Side-chain substitutions in a nanobody against a DUF3783 protein

The target is a DUF3783 domain-containing protein from Thermotogae.

Target sequence: MRKPEFGRSVLLYCDEETTFLVRNSLISVNVIDCIGLENYTLKEILDQEDISGNGKANRNEERFCYAIFNGFDNNAIGNTIKEIRQLLQKDWIFASTTESNLNWKLEDLLAELTQEHDYFMKGRRVELEE

Starting nanobody, numbered sequentially along the chain: QVQLVESGGGLVQAGGSLRLSCAASGLTLSSYIMGWFRQAPGKEREFVAAILTGGNTYYADSVKGRFTISRDNSKNTQYLQMNSLKPEDTAVYYCAASENLYLGRGGGFEYWGQGTQVTVSS

Modelled complex:
Amino acid sequence: MRKPEFGRSVLLYCDEETTFLVRNSLISVNVIDCIGLENYTLKEILDQEDISGNGKANRNEERFCYAIFNGFDNNAIGNTIKEIRQLLQKDWIFASTTESNLNWKLEDLLAELTQEHDYFMKGRRVELEE
Amino acid sequence: QVQLVESGGGLVQAGGSLRLSCAASGLTLSSYIMGWFRQAPGKEREFVAAILTGGNTYYADSVKGRFTISRDNSKNTQYLQMNSLKPEDTAVYYCAASENLYLGRGGGFEYWGQGTQVTVSS
């Protein structure tokens, strides 16, 4: 297999146990543990091998686990989501990298995702319009 | 009906400045992720800048330190201040509104302006 994993990564923001299970289940995907990387941009996380090796995980309880897909086509995303959901019962938020959000700090992406999720699941987007 | 209307483009010498405006109607600009993209002849459209709902701003590496995105909520308008312009900044600049992040929504920006030409001569 050619380095398709060169372009297929999952930025995972979740507890340690879940991260190990996902990493072991997704065989041909580079699963990046993003705990502690909140102040890095998505591009920096994807481009820097050294970040994972130097990062100290700062485990805080979150409402959600987040998985951000990079380099996947839509079918691969759908199949991977099914695999992840079958592994564990967690409250997941799924997203893809975009040309725009590759430049954002991870913490801002997670906050925007949570806000968008809350709008669609709880009808709270109207309050943001003032 | 959502409309985004860009203005402020034109011809400018290298080293000069321009301010682009994007007036929005049919949506409250501050409730959405807003952006600027550009497309030079023969090239793919590329990201320039974004302003998030919380107000934080992000830029493509090629424009960091030279361009500033901002918004004026009272005018429902976003801006792109472009300083220290280079010939390689020559492009049609597009205003974009409402980036969908949550994966069931299709991704990308929902609304686009028609674009404004920026030409930087050396």

All structures and binding effects described here are computed, and none has been measured.

The first round changes the binder's Leu52 to Met and Tyr58 to Arg, both in CDR2. Leu52 rests against target Trp104, Asp108 and Glu112. Tyr58 lies along target Asn103, Trp104, Lys105 and Asp108, hydrogen bonding to Asp108 and the Lys105 backbone. The variant ranks far lower than the starting design and has no reliable pose. Arginine may be repelled by Lys105, though the two substitutions cannot be judged separately.

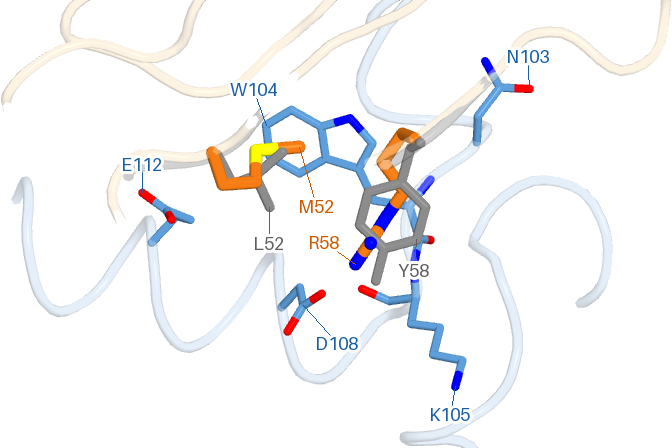
Leu52 to Met and Tyr58 to Arg near target Trp104, Lys105, Asp108 and Glu112, with old side chains gray, new ones orange and target residues blue. Throughout, dashed lines are the polar contacts of just the one model drawn; only those that persist from model to model count as bonds in the text.

Round two takes Tyr32 to Arg in CDR1 and Arg105 to Leu in CDR3. Tyr32 leans on target Arg125, while Arg105 forms a salt bridge with target Glu116 and touches Phe120. The predicted loss is large, and the binder's placement becomes uncertain. Bringing one arginine toward another while removing a favorable charge pair is a plausible cause.

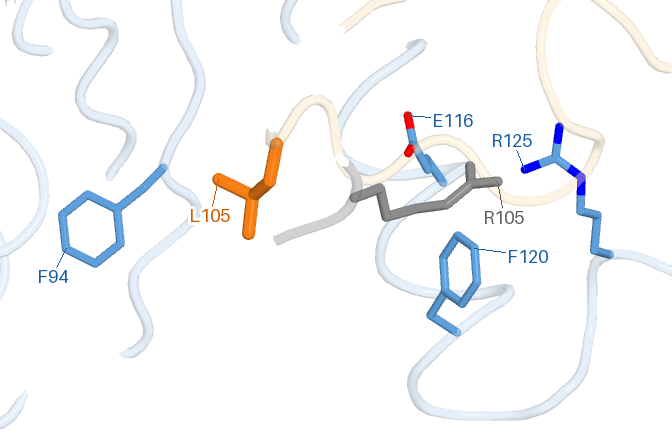
Arg105 to Leu, with target Glu116, Phe120 and Arg125.

Next come Thr28 to Gly in CDR1 and Gly54 to Leu in CDR2. Thr28 only grazes target Glu129, and the backbone of Gly54 hydrogen bonds to target Glu112. Predicted binding is greatly reduced, with no dependable complex. Glycine allows turns that other residues strain to make, so leucine may distort the loop at Glu112, although Gly28 could also contribute.

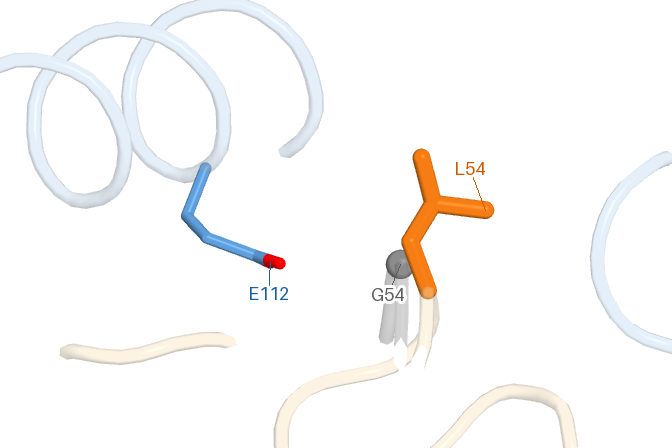
Gly54 to Leu, with target Glu112.

Round four changes Leu101 to Val in CDR3. The leucine nestles among target Trp104, Leu109, Glu112 and Leu113, and its backbone hydrogen bonds to Glu116. This variant badly underperforms in silico and finds no clear pose. Valine is shorter and branches next to the backbone, so it probably cannot fill the same hydrophobic space.

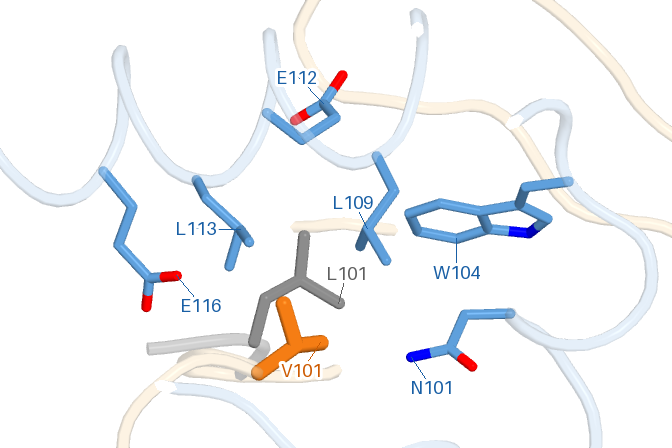
Leu101 to Val, with target Trp104, Leu109, Glu112, Leu113 and Glu116.

Round five pairs Tyr58 to Arg with Arg105 to His, replacing the ring beside target Trp104 and the charge partner of target Glu116. It ranks far lower, without a trustworthy placement. Histidine is shorter than arginine and mostly uncharged, but Arg58, shared with round one, could equally be responsible.

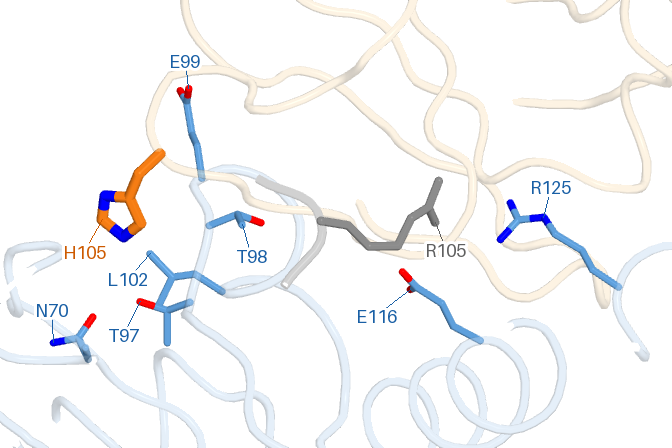
Arg105 to His, with target residues including Thr98, Glu116 and Arg125.

In round six, the binder's Ser31 in CDR1 and Glu99 in CDR3 both become Tyr. Ser31 has no lasting contact with the target, whereas Glu99 hydrogen bonds to target Thr98 and Ser100 and touches Trp104. A large predicted loss follows, and no pose is well supported. A bulky ring may be unable to reproduce the carboxylate's bonds, though the share of Tyr31 is unknown.

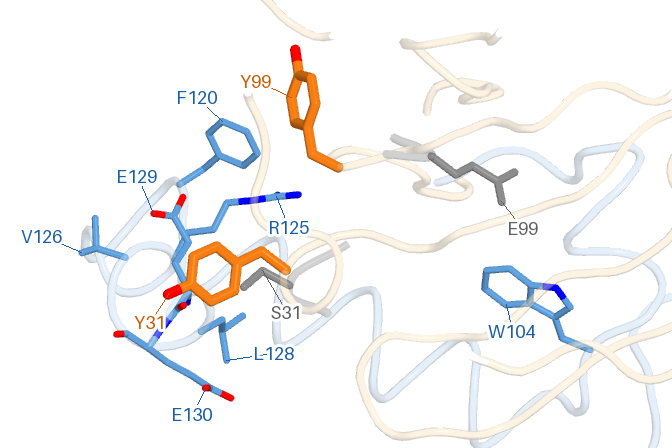
Ser31 to Tyr and Glu99 to Tyr, with target Trp104, Phe120, Arg125 and Glu129.

Round seven changes Leu101 to Trp, in the space lined by target Trp104, Leu109 and Leu113. Predicted binding is sharply reduced, and the model cannot place the binder reliably. Since smaller and larger hydrophobic residues both fare poorly, the site seems to select for shape as well as nonpolar character.

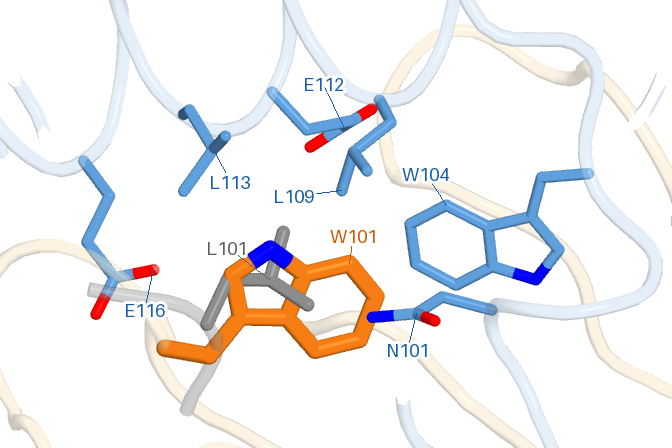
Leu101 to Trp, with target Trp104, Leu109, Leu113 and Glu116.

Round eight changes Tyr58 to Phe, removing just the hydroxyl from a residue that hydrogen bonds to target Asp108 and the Lys105 backbone. The variant ranks far lower and lacks a settled pose. Because the ring remains, the hydroxyl's bonds are probably what is missed. Arginine, tried earlier, would be unlikely to copy their geometry.

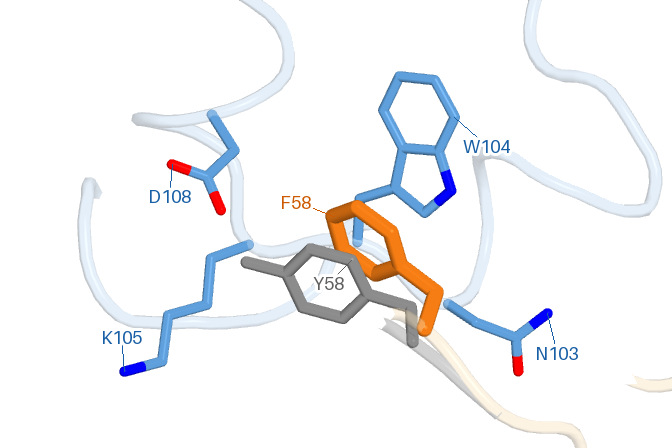
Tyr58 to Phe, with target Asn103, Trp104, Lys105 and Asp108.

Round nine combines Tyr59 to Trp in CDR2 with Leu103 to Asp in CDR3. Tyr59 brushes target Asn103. Leu103 covers target Phe69, Phe94 and Ala95, and makes a main-chain hydrogen bond with Phe94. The pair underperforms heavily in silico, leaving the complex undefined. Burying a charge against these nonpolar strand residues is the likelier problem, but it is not tested alone.

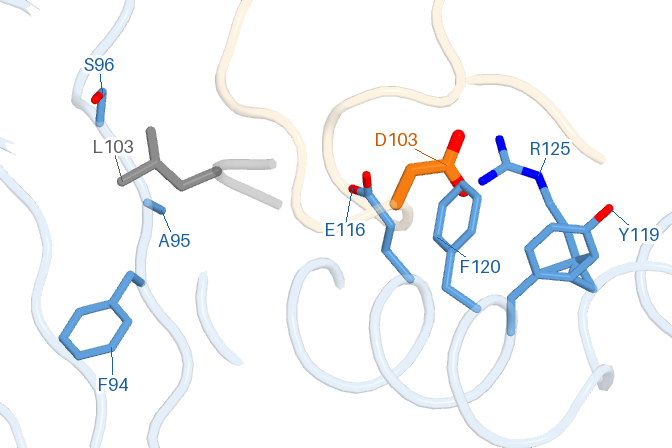
Leu103 to Asp, with target Phe94, Ala95 and Ser96.

Round ten changes Thr28 to Lys in CDR1 and Asn100 to Lys in CDR3. The old residues make only glancing contact, with target Glu129 and Glu116 respectively. The result is a predicted gain, and this variant becomes the best design so far. Lys28 has no persistent contact, and Lys100 still only skims Glu116. Elsewhere, the binder's Arg105 now packs against Glu116, and its Glu46 comes near the like-charged target Glu99. These contacts do not clearly explain the gain. Added positive charge may suit the acidic surface, but neither lysine can be credited alone.

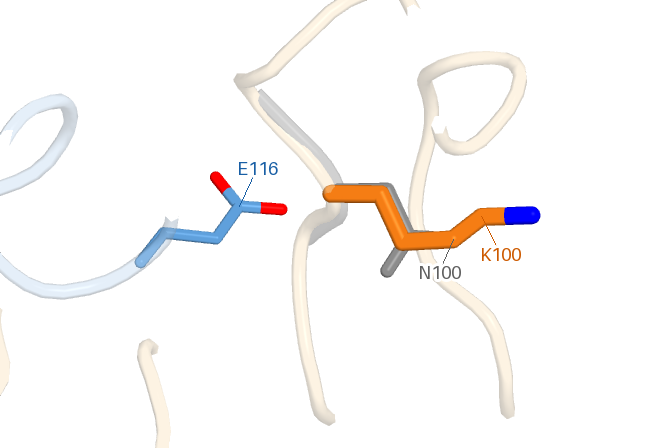
Asn100 to Lys, with target Glu116.

With both lysines carried forward, round eleven changes the binder's Asn56 to Phe in CDR2 and Glu99 to Tyr. Asn56 touches and hydrogen bonds to target Asp108, and Glu99 bonds to target Thr98 and Ser100. The variant ranks far lower than the best design so far. It adopts a different pose, with Phe56 against target Phe69, Ile77, Phe94, Ala95 and Ser96, and Tyr99 just reaching Ser100 and Trp104. Losing polar anchors may let the new phenylalanine draw the binder toward the patch that Leu103 normally covers.

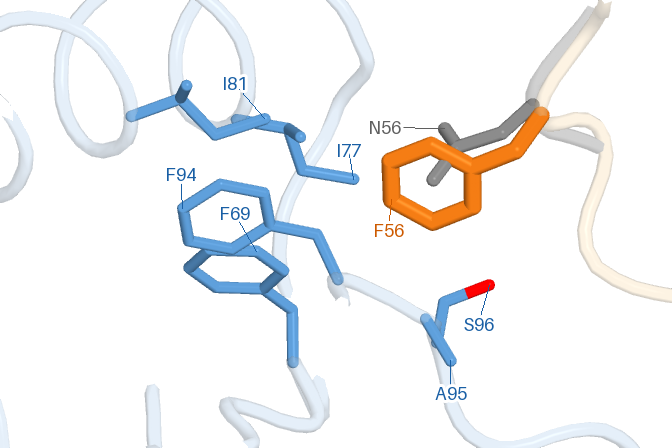
Asn56 to Phe, with target Phe69, Ile77, Ile81, Phe94, Ala95 and Ser96.

Round twelve changes Leu101 to Ile and Leu103 to Pro, replacing the residues seated against target Leu109 and Leu113 and against Phe69 and Phe94. The predicted loss is large. The pose shifts, moving Ile101 onto target Tyr119 and Phe120 and leaving Pro103 without a regular partner. Also gone are the salt bridge from the binder's Asp61 to target Lys43 and the backbone bond from its Tyr102 to Glu116. Isoleucine branches early, like valine, and proline has no backbone NH to donate, so either could unseat the loop.

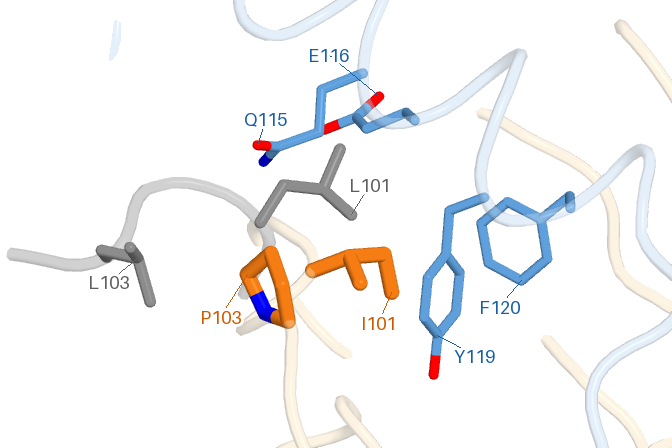
Leu101 to Ile and Leu103 to Pro, with target Gln115, Glu116, Tyr119 and Phe120.

Round thirteen changes only Leu103 to Asn, opposite target Phe69, Phe94 and Ala95. Predicted binding is much reduced, and no convincing pose emerges. Asparagine is close to leucine in size but polar, which suggests that this patch needs a hydrophobic side chain. The aspartate and proline variants are consistent with a need for leucine's packing.

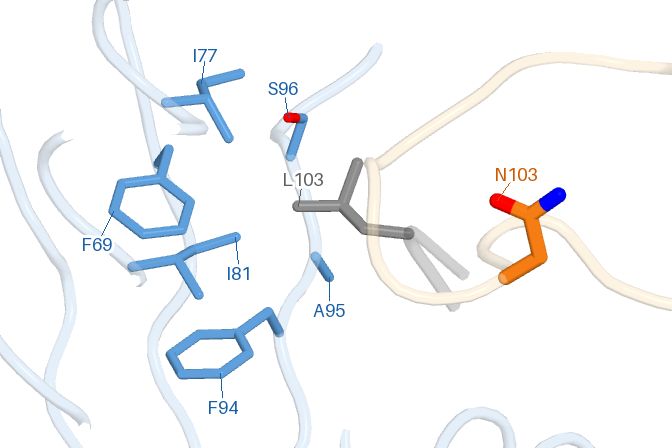
Leu103 to Asn, with target Phe69, Ile77, Ile81, Phe94 and Ala95.

Round fourteen takes the binder's Glu99 to Pro and Leu101 to Tyr. Both old residues touch target Trp104, with Glu99 also bonding to Thr98 and Ser100, and Leu101 reaching Leu109 and Leu113. The variant ranks far lower and cannot be positioned with confidence. Proline forfeits the carboxylate, and tyrosine may be too bulky, as tryptophan seems to be. Their effects remain entangled.

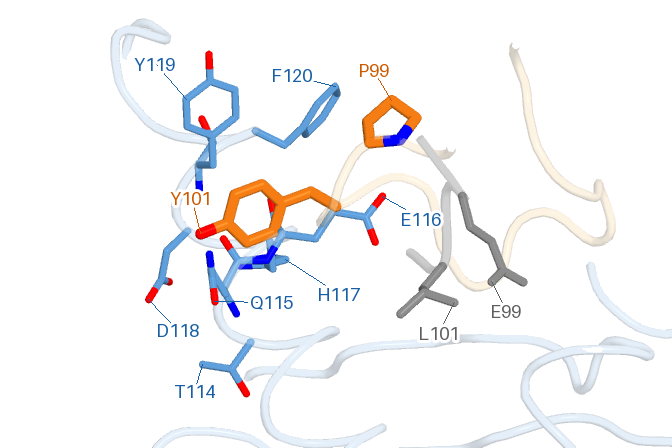
Glu99 to Pro and Leu101 to Tyr, with target Gln115, Glu116, His117 and Phe120.

Round fifteen changes Tyr102 to Gln in CDR3. The tyrosine lies against target Ile93, Glu116 and His117, with a backbone hydrogen bond to Glu116. The variant outperforms the best design so far in silico and replaces it. Gln102 keeps those contacts and adds side-chain hydrogen bonds to Glu116 and the backbone of target Leu113. The binder's Arg105 loses its salt bridge with Glu116, and its Glu46 is no longer close to target Glu99. The flexible amide probably reaches polar groups that the rigid ring cannot.

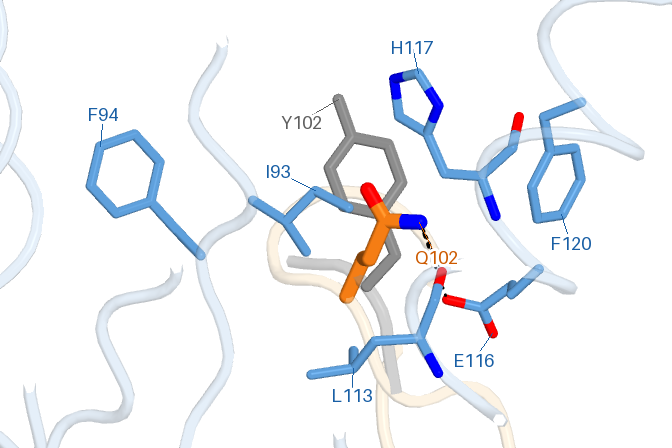
Tyr102 to Gln, with target Ile93, Leu113, Glu116 and His117.

The best design overall carries Thr28 to Lys, Asn100 to Lys and Tyr102 to Gln. It ranks far higher than the start, with a confidently predicted interface in which Lys100 now rests on target Phe120.

Final sequence: QVQLVESGGGLVQAGGSLRLSCAASGLKLSSYIMGWFRQAPGKEREFVAAILTGGNTYYADSVKGRFTISRDNSKNTQYLQMNSLKPEDTAVYYCAASEKLQLGRGGGFEYWGQGTQVTVSS

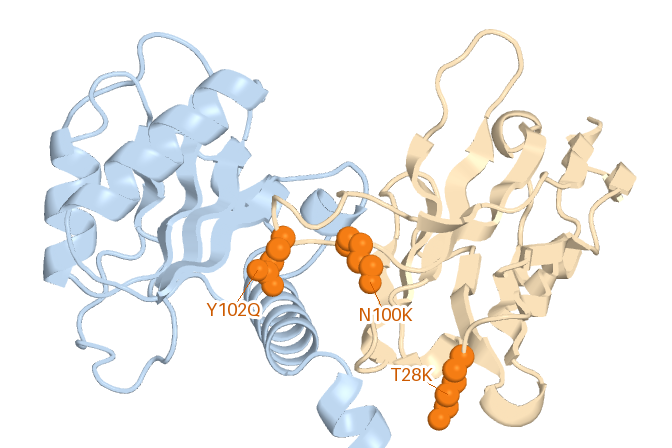
The final complex, with the target pale blue, the binder pale orange and the substituted side chains as orange spheres.

Against this target, the predictions favor leucine at binder position 101, fitted among target Trp104, Leu109 and Leu113, and at 103, covering target Phe69, Phe94 and Ala95. Between them, glutamine at 102 is preferred to tyrosine for bonding to target Glu116 and the Leu113 backbone. Position 58 calls for tyrosine with its hydroxyl, facing target Lys105 and Asp108.

On less direct evidence, the predictions favor keeping the binder's Leu52, Gly54 and Asn56 along target Asp108 and Glu112, its Glu99 beside target Thr98 and Ser100, and its Arg105 on target Phe120. Lysines at peripheral positions 28 and 100 are favored as a pair. They disfavor a differently shaped residue at 101, a polar one at 103, loss of the hydroxyl at 58 and, more tentatively, aromatic rings in place of the polar anchors at 56 and 99.